# Mutating a minibinder against the molybdopterin synthase catalytic subunit

This site on the molybdopterin synthase catalytic subunit from Pseudomonadota mixes aromatic and aliphatic side chains with acids and bases, spread over helices, strands and loops. A binder, here 70 residues long, has to cover the nonpolar surface without stranding charges away from water. All structures and binding outcomes here come from computation rather than measurement.

Target sequence: MNAPAASQRTDIRVQQADFDLSQELAALRAGDGRVGAVVSFVGTVRDLNEGAQVTEMELEHYPGMTEKALEDIVAQARARWPLYGVLVIHRVGPLQPLDQIVLVACSSAHRGEAFAACEFIMDYLKTDAPFWKKEQTPNGARWVDARSSDDSAKQKWANS

Starting binder sequence: GRLRFKKLPVELDSGRTVYAFFFVLEDPDAPIDDWRVVEALIRLPGGIVGFVFDPATTTLADAKRVIARQ

Predicted starting complex, target first:
């Protein structure tokens, strides 16, 4: 049983199941009168990927270490900004175009902290979390490698 | 040190570069290759391979050499 309503809430889930944005955002600030802002980001599967039709994708992860990596990213955000609630839901397994993939949400007293933290978490999640993407291509399925261009999103956070 | 999760390139003995994920003990007073390593993880053609290290004795440089032999 968890009763963190007065101080901080952290909820990190890696799951195949979809999620309901409205329910999750309501839960993030439930009973917390300190909250003056909530910022969320939802990542989705596009039906076009760099000019090619995407018909299916699959996400793989390493259970245990994936959750630890997400916990570390959230801890880094909390060291930078005074946040109340932090939610990270990341889906794995097969996904179709238009499906939701990831939800990151932060609550705080004022909008600046929530915007910064949400962007920080997404930048690091996208580049540092151990997810692998399998895409269907005309030549069959392949696993997409992370490239150094993904690392540029983290540069704005490197010295703060 | 504080535990951190890092994604870093490793050049395999084959000449290929893979990105490996490391769970490390941060030491801001030392170069990153001297930081101690708890776990590592890579994606190879045959699947995901995990490594568990003794952080009392294993540096990131040591772990990269172990991974390079894959």
């Amino acid at each position: 049983m968890n009763a963190p309503a007065a101080s901080q809430r952290t909820d990190i889930r890696v799951q195949q199941a979809d999620f309901d944005l409205s329910q999750e955002l309501a839960a993030l600030r439930a009973g917390d009168g300190r909250v003056g802002a909530v910022v969320s980001f939802v990542g989705t599967v596009r039906d076009l990927n760099e000019g090619a039709q995407v018909t299916e994708m699959e996400l793989e992860h390493y259970p245990g270490m994936t959750e630890k990596a997400l916990e570390d990213i959230v801890a880094q955000a909390r060291a930078r900004w005074p946040l109340y609630g932090v939610l990270v839901i990341h889906r794995v397994g097969p996904l179709q175009p238009l499906d939701q993939i990831v939800l990151v949400a932060c609550s705080s007293a004022h909008r600046g902290e929530a915007f910064a933290a949400c962007e920080f978490i997404m930048d690091y999640l996208k580049t540092d979390a151990p997810f692998w993407k399998k895409e269907q291509t005309p030549n069959g399925a392949r696993w997409v490698d992370a490239r150094s261009s993904d690392d540029s999103a983290k540069q704005k956070w490197a010295n703060s | 040190g504080r535990l951190r999760f890092k994604k870093l390139p490793v050049e395999l003995d084959s000449g290929r570069t893979v990105y490996a994920f490391f769970f490390v003990l941060e030491d801001p007073d030392a170069p990153i290759d001297d930081w101690r390593v708890v776990e590592a993880l890579i994606r190879l053609p045959g699947g995901i391979v995990g490594f568990v290290f003794d952080p009392a004795t294993t540096t990131l440089a040591d772990a990269k050499r172990v991974i390079a032999r894959q």

Each candidate is made from the template, the best design so far. Mutations always refer to the binder. The starting design cannot be placed reliably on the target.

## p.Phe21Val + p.Arg43Phe + p.Gly50Val

The candidate carrying p.Phe21Val + p.Arg43Phe + p.Gly50Val underperforms in silico. Binder strand 2 loses a ring, strand 3 trades a charge for a ring, and strand 4 gains bulk. Neither design docks convincingly, so contacts cannot explain the decline.

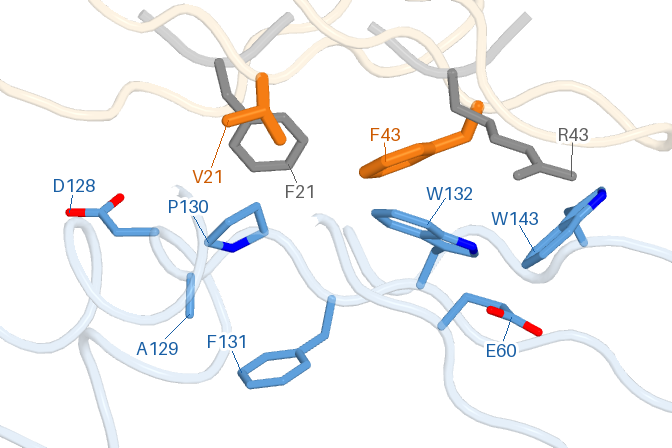
Close-up of p.Phe21Val + p.Arg43Phe, with old side chains gray, new ones orange, and target residues including Glu60, Pro130 and Trp132 blue. Each close-up shows one of several predicted models, with close polar atoms joined by dashes; the text goes by what most predictions agree on, which may be fewer bonds.

## p.Phe23Glu + p.Ile48Phe

Together, p.Phe23Glu + p.Ile48Phe are predicted to be harmless, though no help. With an acid on strand 2 and a ring on strand 4, the binder's placement remains uncertain, and the template stays.

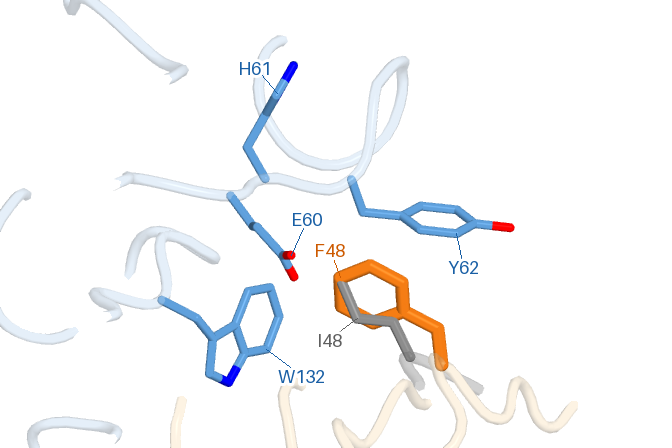
The p.Ile48Phe site with target Glu60, His61, Tyr62 and Trp132.

## p.Phe5Tyr

With p.Phe5Tyr, the candidate roughly matches the template in silico. The extra hydroxyl on strand 1 leaves the binding mode unresolved and is not kept.

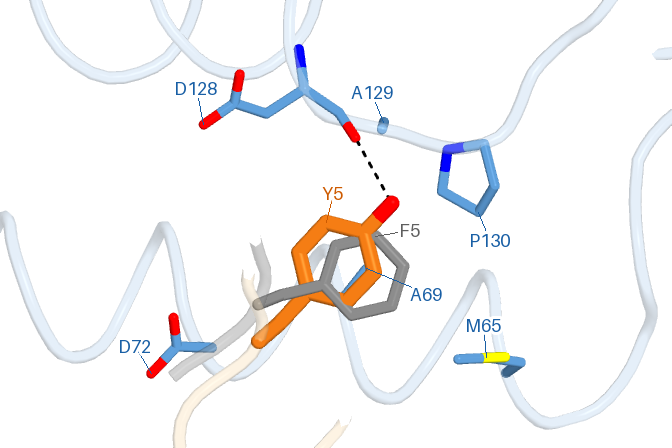
The p.Phe5Tyr site with target Met65, Ala69, Asp72 and Pro130.

## p.Arg4Glu + p.Leu41Arg

The pair p.Arg4Glu + p.Leu41Arg is predicted to be harmful. It reverses a charge on strand 1 and adds one on strand 3. There is no dependable complex to interpret, and neither mutation can be singled out.

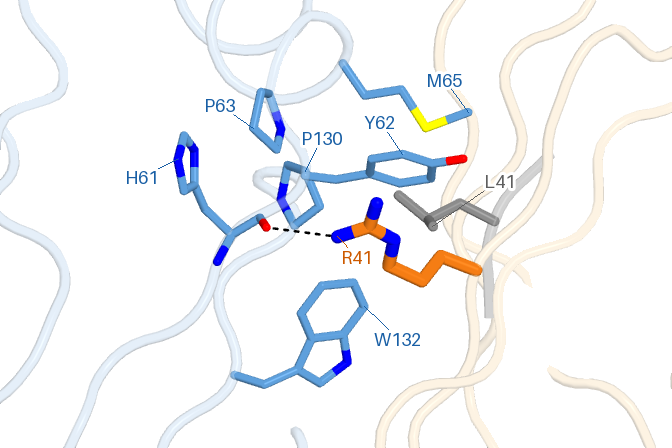
The p.Leu41Arg site with target Tyr62, Met65, Pro130 and Trp132.

## p.Lys7Arg + p.Phe21His

The p.Lys7Arg + p.Phe21His candidate outperforms in silico and becomes the template. A credible binding mode now appears. On strand 1, binder Arg7 forms a salt bridge with target Asp151 and lies against Thr127 and Ala146. On strand 2, binder His21 hydrogen-bonds to the target's Ala129 backbone and rests on Pro130 and Trp132.

Arginine offers a broader hydrogen-bonding group than lysine, while histidine keeps a flat ring and adds polar nitrogens. Either change could help fix the orientation.

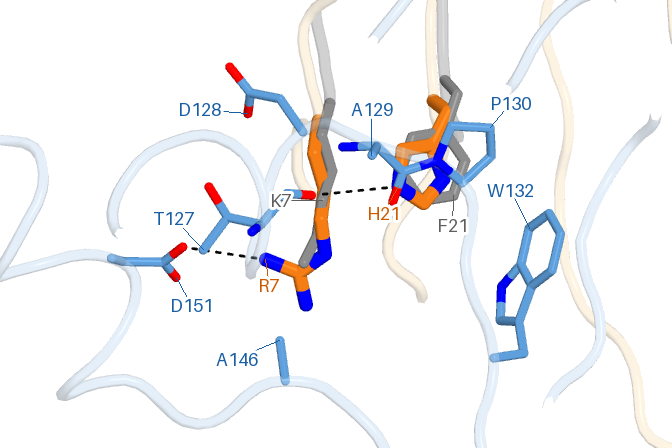
View of p.Lys7Arg + p.Phe21His with target Thr127, Ala129, Pro130, Trp132 and Asp151.

## p.Arg43Val

On its own, p.Arg43Val is predicted to be very harmful. The template's Arg43, on strand 3, pairs with target Glu60 and lies against Trp132 and Trp143. With valine, the binder's placement becomes uncertain again, probably because a short, neutral side chain can neither pair with the acid nor span the rings.

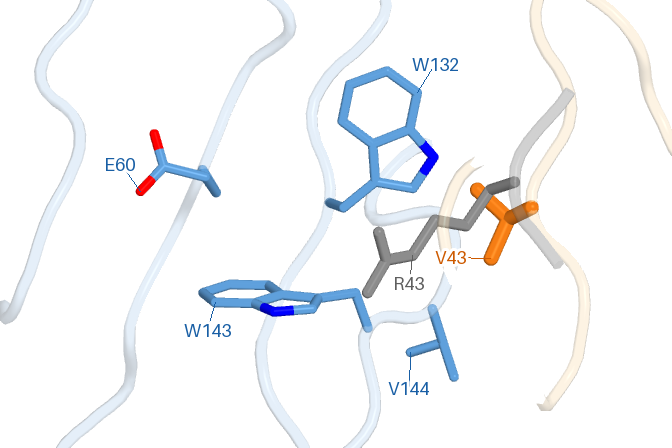
The p.Arg43Val site with target Glu60, Trp132 and Trp143.

## p.Leu41Ala

The p.Leu41Ala candidate outperforms by a wide margin in silico and is carried forward. Binder Leu41, on strand 3, contacts target Tyr62, Met65, Pro130 and Trp132, whereas alanine reaches only Tyr62. Elsewhere, binder Phe5 exchanges a backbone hydrogen bond to target Asp72 for packing against that residue.

Leucine may be too bulky here, propping the surfaces apart. Touching more of the target need not mean fitting it better.

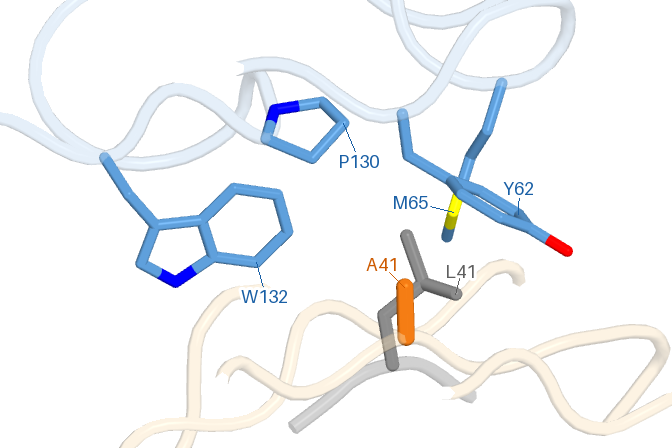
The p.Leu41Ala site with target Tyr62, Met65, Pro130 and Trp132.

## p.Arg7Trp

In silico, p.Arg7Trp underperforms severely. The tryptophan contacts target Thr127, Ala146, Arg147 and Asp151, but arginine's salt bridge to Asp151 is gone. Aromatic packing apparently cannot replace that charge pair.

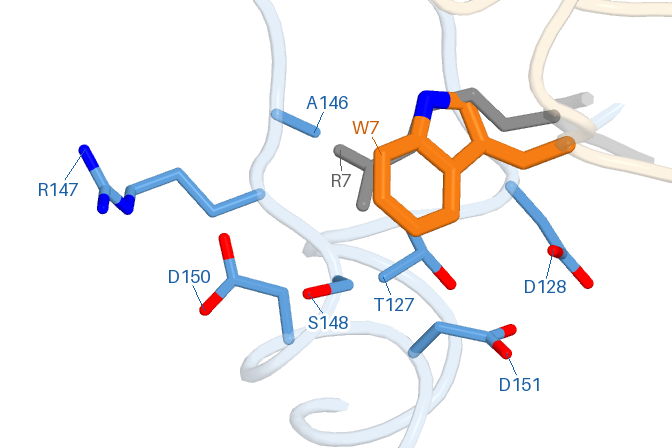
The p.Arg7Trp site with target Thr127, Ala146, Arg147 and Asp151.

## p.Leu3Pro + p.Arg4Leu + p.Ile48Val

The combination p.Leu3Pro + p.Arg4Leu + p.Ile48Val is predicted to be helpful, and all three enter the template. On strand 1, binder Pro3 only grazes target Asp72, as leucine does. Binder Leu4 gives up arginine's salt bridge to target Asp72 and its packing against Gln76, leaving marginal contact with both.

Binder Val48 retains isoleucine's target partners, Tyr62 and Trp132, and binder His21 gains packing against target Ala129. These contacts do not readily explain the gain, and a favorable bundle can conceal an unfavorable member.

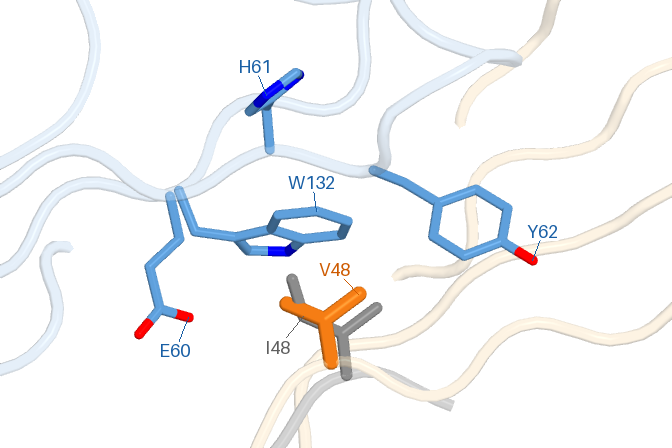
The p.Ile48Val site with target Glu60, His61, Tyr62 and Trp132.

## p.Phe5Tyr + p.Arg7Lys + p.Tyr19Thr

With p.Phe5Tyr + p.Arg7Lys + p.Tyr19Thr, the candidate greatly underperforms in silico. Binder Phe5 sits against the target's helical Met65, Lys68, Ala69 and Asp72. Tyrosine keeps Met65 but shifts to target Asp128, Ala129 and Pro130, hydrogen-bonding to the Ala129 backbone. Binder Phe23 picks up target Met65, Lys68 and Ala69, while binder His21 loses its packing against Ala129.

Binder Lys7 bonds to the target's Thr127 backbone instead of pairing with Asp151. On strand 2, binder Thr19 trades tyrosine's contact with target Ala146 for packing and a hydrogen bond with Asp145. The new bonds seem not to repay the losses, though the blame cannot be apportioned.

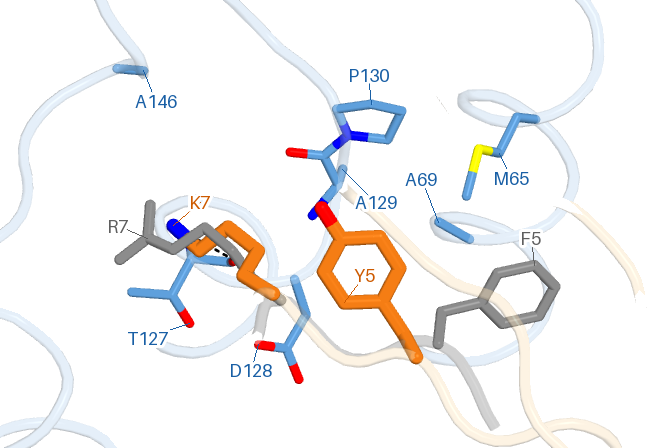
View of p.Phe5Tyr + p.Arg7Lys with target Met65, Ala69, Thr127 and Ala129.

## p.Arg7Lys + p.His21Pro

Combining p.Arg7Lys + p.His21Pro is predicted to be very harmful. Binder Lys7 again misses target Asp151, merely brushing Thr127, Asp128, Ala129 and Phe131. Binder Pro21 keeps target Pro130 and Trp132 but exchanges Ala129 for Met65, and binder Glu39 gains a salt bridge to target Lys68. Besides the lost Asp151 pairing, proline's lack of a backbone NH may unsettle strand 2.

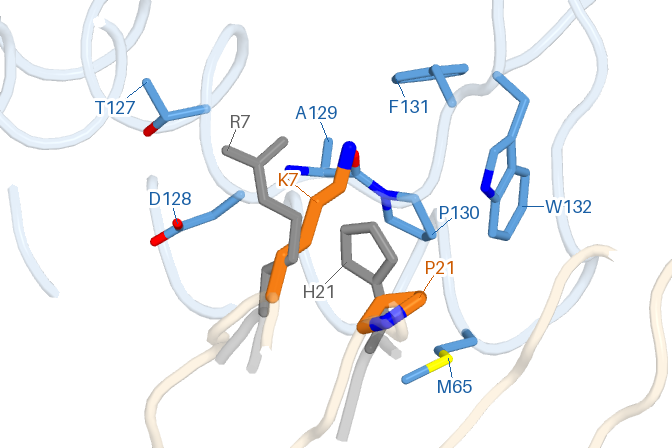
View of p.Arg7Lys + p.His21Pro with target Met65, Thr127, Pro130 and Trp132.

## p.Glu39Asp

The p.Glu39Asp candidate underperforms in silico. Binder Glu39, on strand 3, leans on target Tyr62, while aspartate makes only faint contact with Met65. Binder Tyr19 also loses target Ala146. Because the charge is unchanged, shorter reach is the likelier cause.

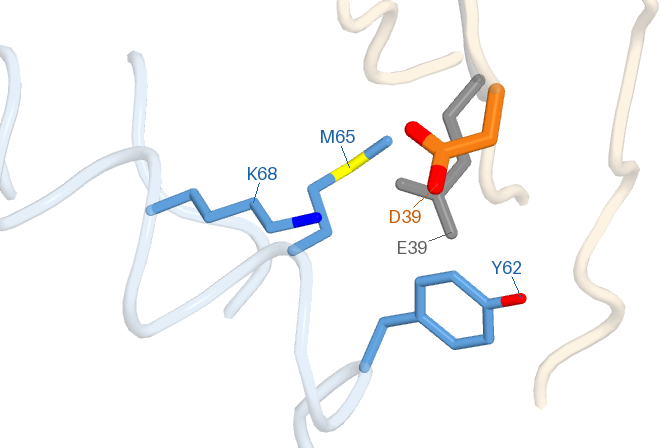
The p.Glu39Asp site with target Tyr62, Met65 and Lys68.

## p.Arg7Tyr + p.Phe23Arg + p.Arg43Lys

The set p.Arg7Tyr + p.Phe23Arg + p.Arg43Lys is predicted to be strongly harmful. Binder Tyr7 lacks the bridge to target Asp151 and scarcely reaches Thr127. Where binder Phe23 skims target Met65 and Lys68, arginine puts a positive charge beside that lysine.

Binder Lys43 preserves arginine's contacts with target Glu60, Trp132 and Trp143, so suspicion falls mainly on the other two mutations. Meanwhile, binder Glu39 gains target Met65, and binder Tyr19 loses target Ala146.

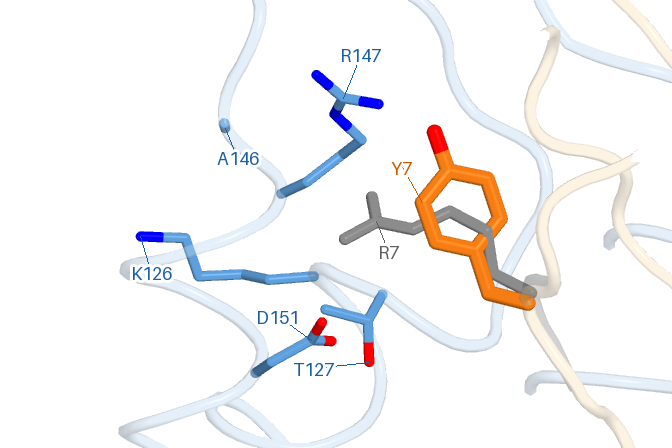
The p.Arg7Tyr site with target Thr127, Ala146 and Asp151.

## p.Leu4Arg + p.Val48Ile

With p.Leu4Arg + p.Val48Ile, the candidate outperforms in silico and becomes the template. Binder Arg4 regains its salt bridge to target Asp72 and its packing against Gln76. Binder Ile48 meets target Tyr62 and Trp132, just as valine does. The restored charge pair is a plausible cause, although isoleucine's extra carbon may contribute.

Only Pro3 now separates this design from the p.Leu41Ala candidate. The two successive gains therefore imply that proline itself helps, for reasons its contacts do not reveal.

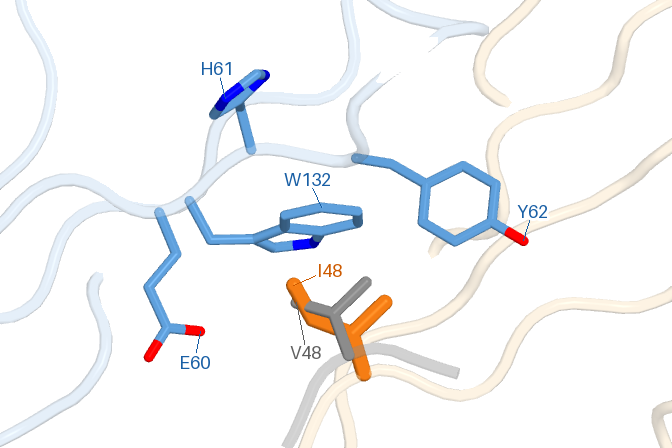
The p.Val48Ile site with target Glu60, His61, Tyr62 and Trp132.

## p.Pro3Tyr

In silico, p.Pro3Tyr underperforms by a large margin. Both residues hardly meet target Asp72. Binder Glu39 gains a salt bridge to target Lys68, while binder Tyr19 loses target Ala146. Direct contacts explain little, and proline's restraint on the backbone may be what matters.

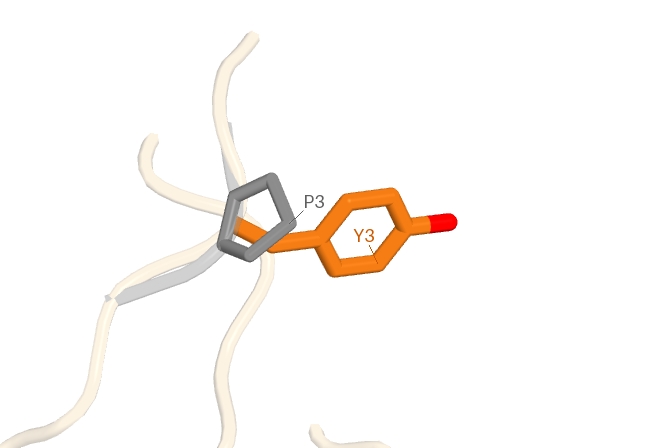
The p.Pro3Tyr site, with no target residue near enough to draw.

## p.Ala40Glu

The mutation p.Ala40Glu is predicted to be very harmful. Binder Ala40, on strand 3, lightly touches target Met65, and with glutamate the complex is no longer reliably defined. A larger, charged side chain may disturb the binder's own packing or its approach to the target.

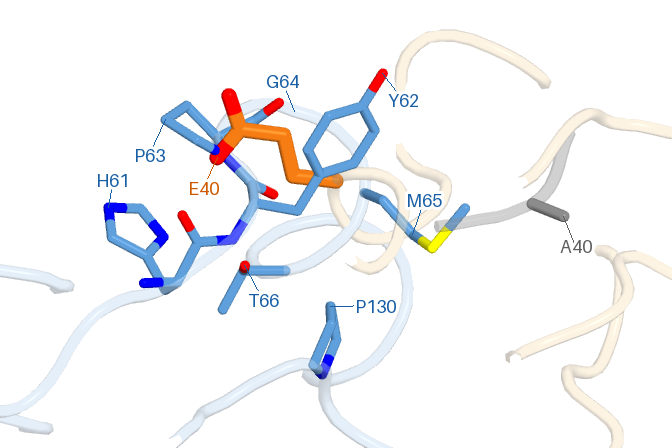
The p.Ala40Glu variant laid onto the template's pose, with target Tyr62, Met65 and Pro130.

## The resulting design

The best design is the p.Leu4Arg + p.Val48Ile candidate, which differs from the start by p.Leu3Pro + p.Lys7Arg + p.Phe21His + p.Leu41Ala. It far outperforms the start in silico, and its interface is predicted with confidence.

Final binder sequence: GRPRFKRLPVELDSGRTVYAHFFVLEDPDAPIDDWRVVEAAIRLPGGIVGFVFDPATTTLADAKRVIARQ

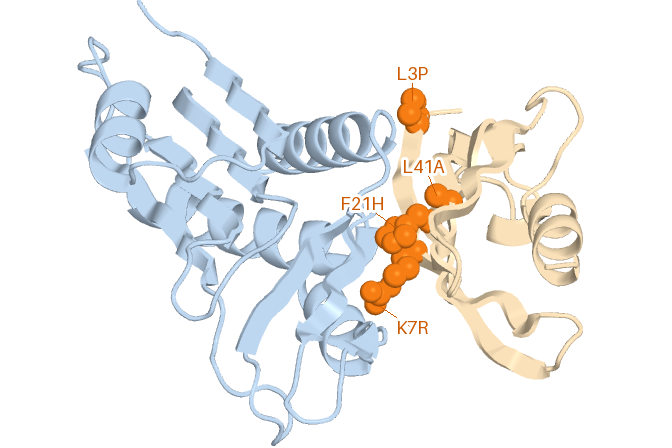
The whole final complex, with the target pale blue, the binder pale orange, and side chains that differ from the start as orange spheres.

## What this target wants from a binder

The predictions favor a sheet that presents arginines to the target's acids: binder Arg4 to Asp72, Arg7 to Asp151, and Arg43 to Glu60. Single mutations support Arg7 and Arg43 most directly. Lysine, tried as their replacement only in combinations, keeps the salt bridge at position 43 but misses it at position 7.

Around these charge pairs, the favored side chains are matched to the available space. Binder Phe5 covers the target's helical surface from Met65 to Asp72, His21 lies against target Asp128 to Pro130 and Trp132, Tyr19 meets target Ala146, and Ile48 covers target Tyr62 and Trp132. Binder Glu39 is long enough to hydrogen-bond to target Tyr62 and contact Met65 in the final model. Binder position 41 does best with a small alanine, and position 3 with proline despite little contact.

On the binder, the predictions argue against aromatic residues at position 7, a short neutral residue at 43, bulk at 41, a shorter acid at 39, glutamate at 40 and tyrosine at 3. More tentatively, they disfavor a positive charge at position 23, beside the target's Lys68.